Substitutions in a minibinder against a short-chain dehydrogenase

The target is an NAD(P)-dependent dehydrogenase of the short-subunit alcohol dehydrogenase family, from Alphaproteobacteria.

Target sequence: MKTFEGRVAVVTGGSSGIGRATAIGLARQGAKVLITGRRRQTLDEAMREHANVDALIADVADPVDASRTIGEALGRWGRLDILVNNAGAGALLPLNAVSPEAMASILAVNVVGPSLLAREALPHLATTRGTIVNVSSTFGHKAGAGLSHYAASKAALEHLTRCWALELAP

Starting minibinder: MSQSETLIAFLARLLRADSEERRRIRREVERYPRRESDRLERNYRAAEAGRRRGRASDEEVERARRAYEGYPGELVAPF

All structures and binding effects here were computed and should not be taken as experimental results.

1. R34Y replaced an arginine in the binder's second helix that lay against target H141 and formed a salt bridge with E158, close to the like-charged R162. The modelled interaction got weaker, so the starting sequence remained the working design. Tyrosine kept the H141 contact and hydrogen-bonded to E158 and R162, but these bonds may not have repaid the lost charge pair.

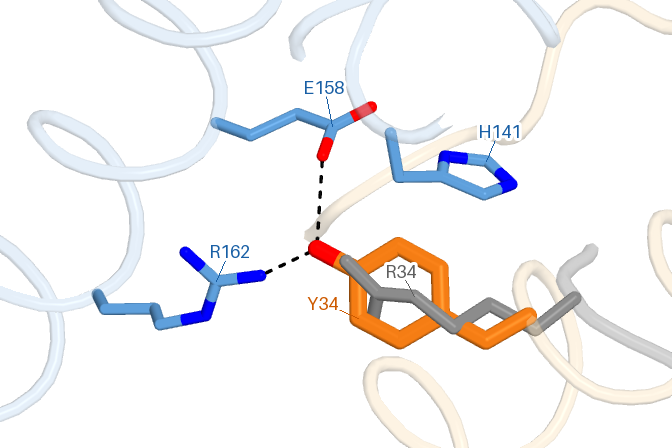
R34Y beside target H141, E158 and R162, with the old side chain gray, the new one orange and target residues blue. Dashes in these pictures mark polar contacts in a single prediction; a bond that most other predictions lack is treated as absent in the text.

2. Y71T changed a loop residue whose backbone hydrogen-bonded to that of target T138. A predicted loss followed, and it was dropped. The bond disappeared, threonine only grazed the target, and binder P72 and E74 lost packing contacts, suggesting that the short, branched side chain unsettled the loop.

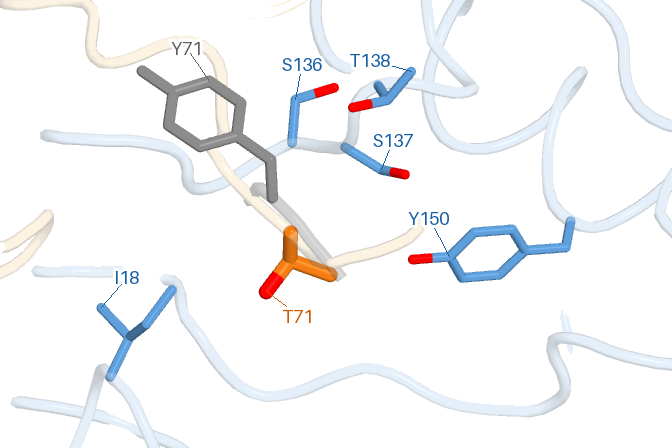
Y71T with target I18, S136, S137, T138 and Y150.

3. L14K+A77P altered a first-helix leucine that brushed target T131 and a strand alanine that paired with the backbone of target I132 and touched W164 and A165. The predicted loss was large, and both were discarded. Lysine hydrogen-bonded to T131, while proline touched only T161. Lacking an amide hydrogen, proline probably broke the strand pairing, though it was not tested alone.

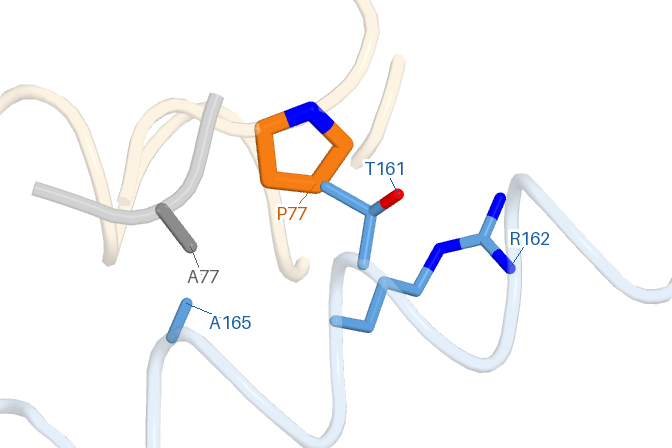
A77P near target T161, R162 and A165, with the old binder overlaid on the new pose.

4. P72R replaced a loop proline that rested on target I18 and made backbone hydrogen bonds with S136 and S137. This brought a predicted gain and became the working design. Arginine hydrogen-bonded to the backbones of target N86 and S136 and lay against V135. Its reach or a more flexible loop may have outweighed repulsion from the target's nearby K154.

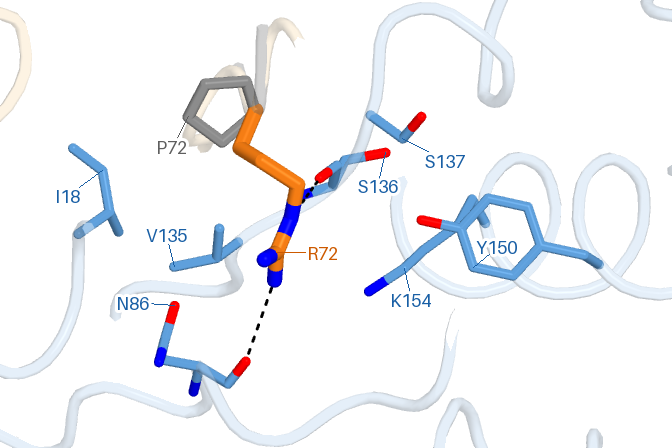
P72R among target I18, N86, V135, S136, S137 and K154.

5. L11H+L75R changed two leucines, the first nestled among target F4, I82, T131 and V133, the second paired with N134's backbone and lying across E158 and T161. The modelled interaction got much weaker, and neither was kept. Histidine lost I82, while arginine gained a salt bridge with E158 but approached R162. Burying polar groups in place of leucine could have been costly at either site.

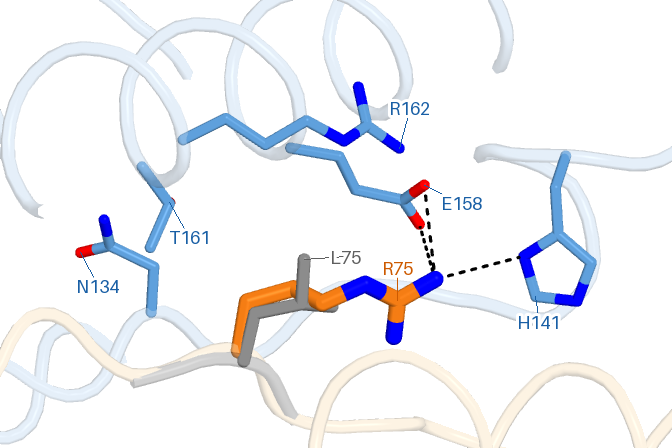
L75R with target N134, E158, T161 and R162.

6. P33N+R34Y paired the earlier tyrosine substitution with replacement of a helical proline that skimmed target H141. By now, binder R34 touched only H141. The modelled interaction got stronger, and both entered the working design. Asparagine made no lasting contact, and tyrosine again bonded to target E158 and R162. Unlike in design 1, there was no salt bridge to lose, and removing proline may have relaxed the helix, but these explanations could not be separated.

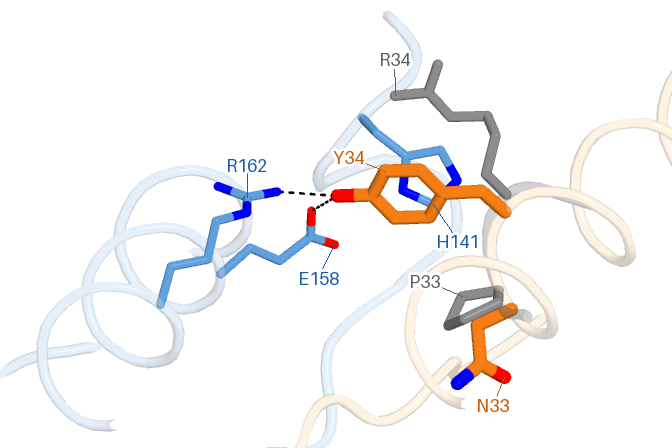
P33N+R34Y near target H141, E158 and R162.

7. F79L shrank the binder's last residue, which sat among target L122, L125, A126, I132 and L168 and made backbone hydrogen bonds with R129 and G130. Predicted binding held steady, so phenylalanine stayed. Leucine lost only L122 and apparently filled enough of this hydrophobic pocket.

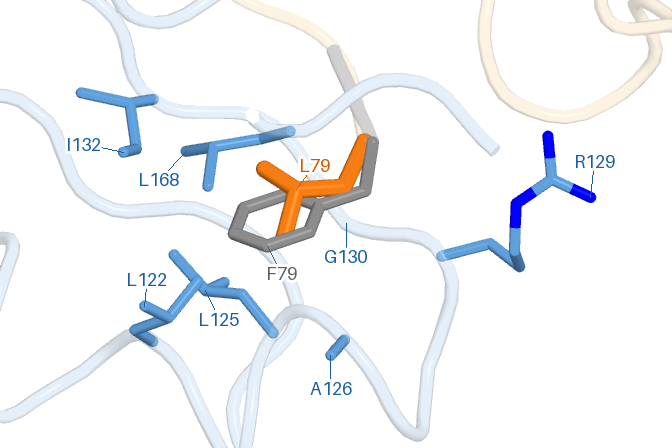
F79L with target L122, L125, A126, I132 and L168.

8. S37V+G73I replaced a second-helix serine hydrogen-bonded to target H141 and a loop glycine bonded to the backbone of S136. The pair gave a predicted gain and joined the working design. Valine settled against target T138 and K142, while isoleucine kept the backbone bond and contacted S136, S137, H141 and E158. Added packing from either or both probably helped, even though binder R72 lost its hydrogen bonds.

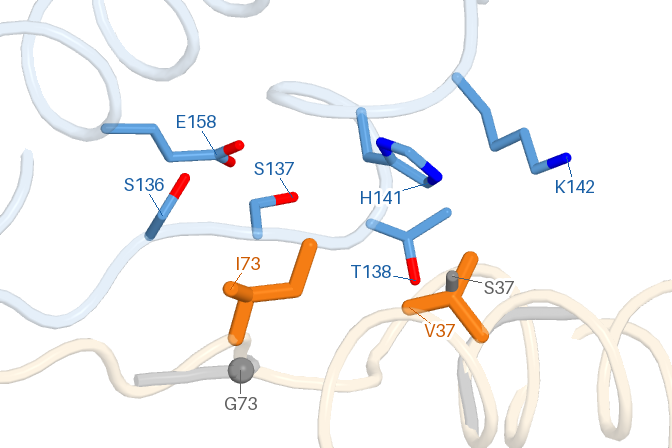
S37V+G73I with target S136, S137, T138, H141, K142 and E158.

9. Y68F+I73V removed the hydroxyl from a third-helix tyrosine lying on target T138 and K142 and shortened the new isoleucine, which reached H141 and E158. The modelled interaction was about the same, and the pair was set aside. Phenylalanine preserved the tyrosine's contacts, while valine kept only S136 and S137, so the longer reach seemed dispensable.

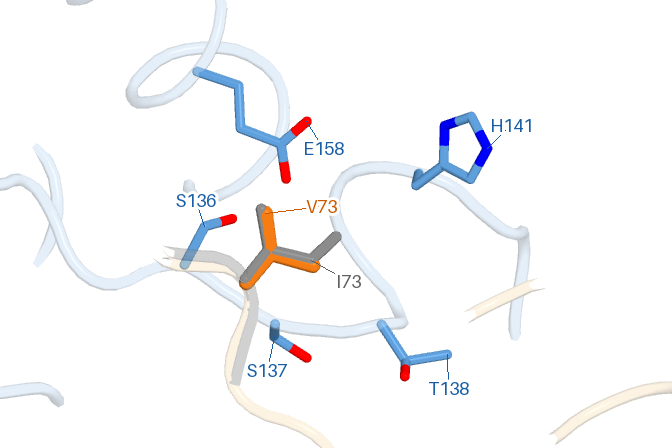
I73V near target S136, S137, H141 and E158.

10. A12K+F79M changed a first-helix alanine touching target F4 and the terminal phenylalanine in the target's L122 pocket. Neither a gain nor a loss was predicted, and the working design stood. Lysine added target T3 and a hydrogen bond to Q29, but neighboring binder residues lost contacts, perhaps offsetting this. Methionine retained the pocket contacts except I132.

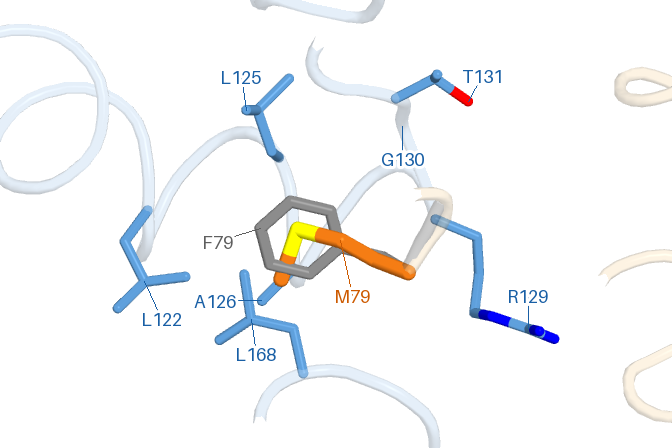
F79M among target L122, L125, A126 and L168.

11. S4Y+A12I enlarged two first-helix residues, which touched target A21 and T22, and target F4, respectively. Predicted binding scarcely changed, and they were not adopted. Tyrosine traded T22 for G25 and isoleucine added T3, while binder I8 and L11 lost touch with target F4. The bulk seemed to redistribute packing without improving it.

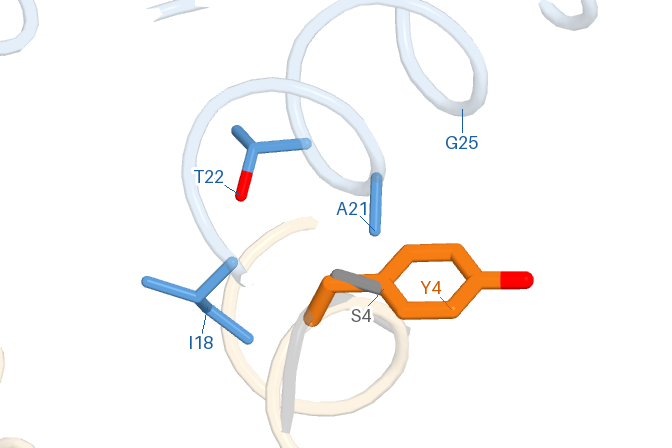
S4Y with target I18, A21, T22 and G25.

12. E30A removed a second-helix glutamate that formed a salt bridge with target R162. The modelled interaction was essentially unchanged, and glutamate was retained. Alanine had no stable contact, suggesting that the bridge contributed little, as is common for charge pairs exposed to water.

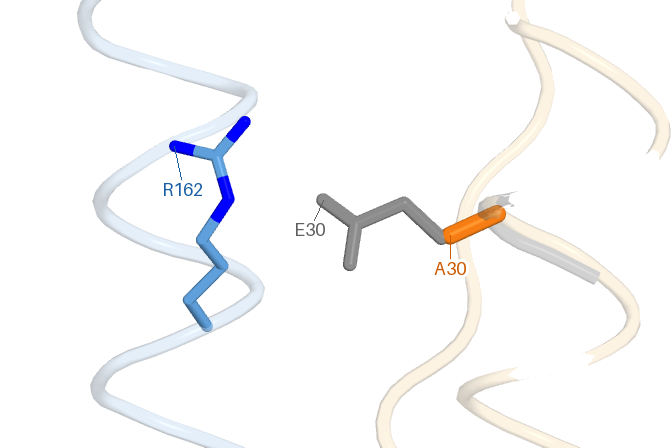
E30A opposite target R162.

13. L11T+L15F changed the leucine among target F4, I82, T131 and V133 and another against T3, F4 and R7. The prediction stayed level, leaving both leucines in place. Threonine kept only F4 and I82, whereas phenylalanine gave up T3 and gained D81, I82 and G130. The larger residue may have compensated for the smaller.

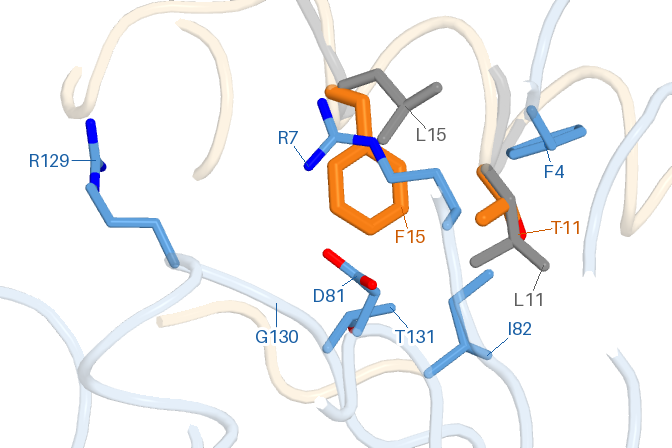
L11T+L15F with target F4, R7, D81, I82, G130 and T131.

14. A77L enlarged the strand alanine facing target W164 and A165. It made little predicted difference and was not carried forward. Leucine preserved the backbone bond to target I132 and also packed against that residue, while binder V76 lost target T131. The site evidently had room for more bulk without rewarding it.

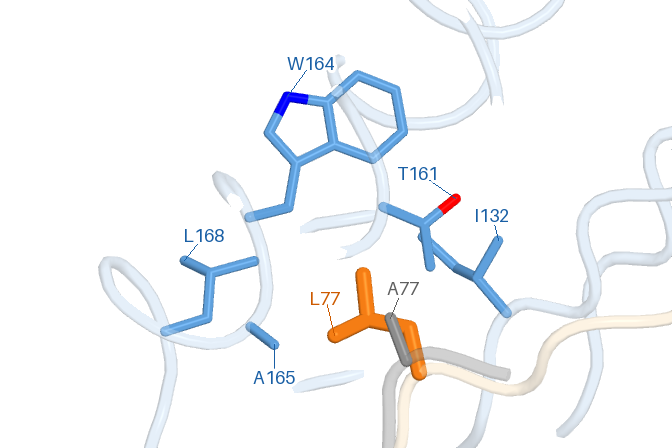
A77L beside target I132, W164 and A165.

15. A77T+F79L revisited the residues paired with the backbones of target I132 and G130. Modelled binding was again comparable, so the working design remained. Threonine added a hydrogen bond to target T161's backbone, and leucine lost L122 and R129. Both backbone pairings survived, which may explain the tolerance.

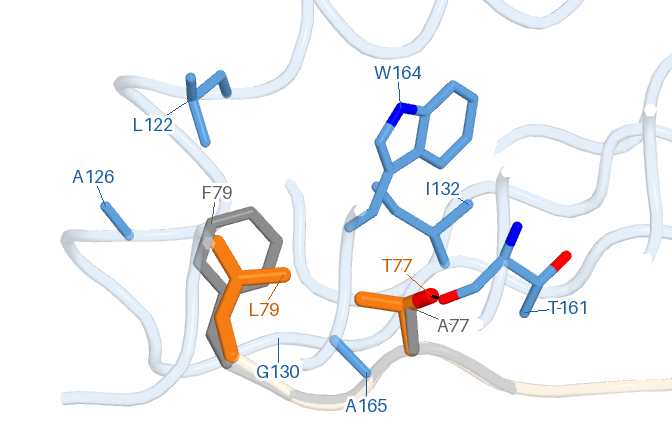
A77T+F79L with target L122, G130, I132, T161 and W164.

16. Y68F+L75F altered the tyrosine on target T138 and K142 and the strand leucine on E158 and T161. No clear change was predicted, and neither was taken up. Both phenylalanines reproduced the old contacts, though binder Y34 no longer packed against target E158. Position 75 thus appeared to accept another hydrophobic side chain.

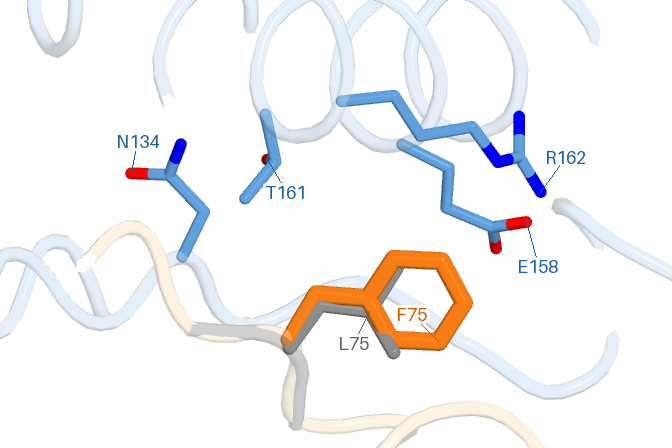
L75F near target N134, E158, T161 and R162.

17. Y71F removed the hydroxyl from the loop tyrosine bonded to target T138's backbone. The modelled interaction was no stronger or weaker, and tyrosine stayed. Phenylalanine kept the bond that threonine had lost in design 2, hinting that the ring helped shape the loop.

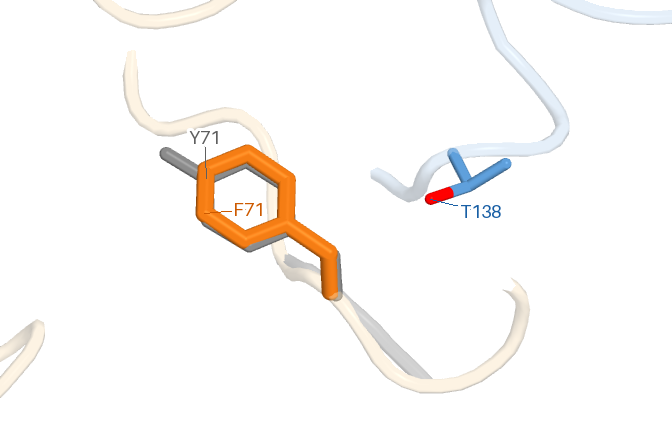
Y71F beside target T138.

The best design overall was design 8, which carried P33N+R34Y+S37V+P72R+G73I and showed a large predicted gain over the start, with a confidently modelled interface.

Final sequence: MSQSETLIAFLARLLRADSEERRRIRREVERYNYREVDRLERNYRAAEAGRRRGRASDEEVERARRAYEGYRIELVAPF

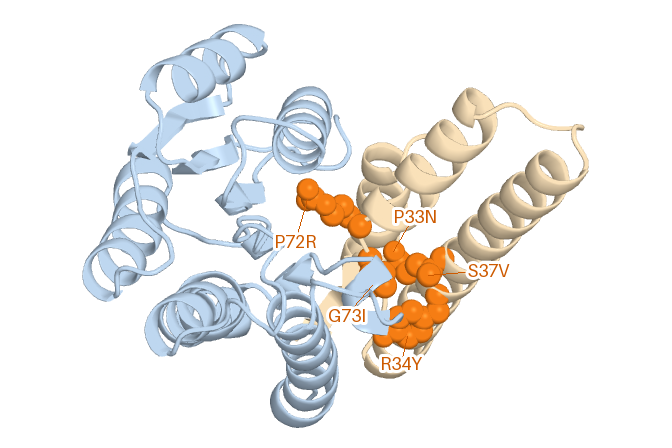
The final complex, with the target pale blue, the binder pale orange and the substituted side chains as orange spheres.

For this target, the predictions favored a binder whose C-terminal stretch paired backbone to backbone with it, binder positions 71, 73, 75, 77 and 79 meeting target T138, S136, N134, I132 and G130. Along that stretch they favored an aromatic ring at 71, arginine over proline at 72, and hydrophobic side chains at 75 and 79, while 77 accepted alanine, leucine or threonine. The binder's first helix covered the patch around target F4 and I82 with nonpolar residues at 8, 11 and 15.

The other predicted gains came in pairs near target H141 and E158: asparagine at 33 with tyrosine at 34, and valine at 37 with isoleucine at 73, where valine also appeared to serve. The predictions argued against threonine at 71 and, less certainly because each came with a second substitution, against proline at 77, histidine at 11 and arginine at 75. Extra bulk along the first helix and the salt bridge from binder position 30 offered little predicted benefit.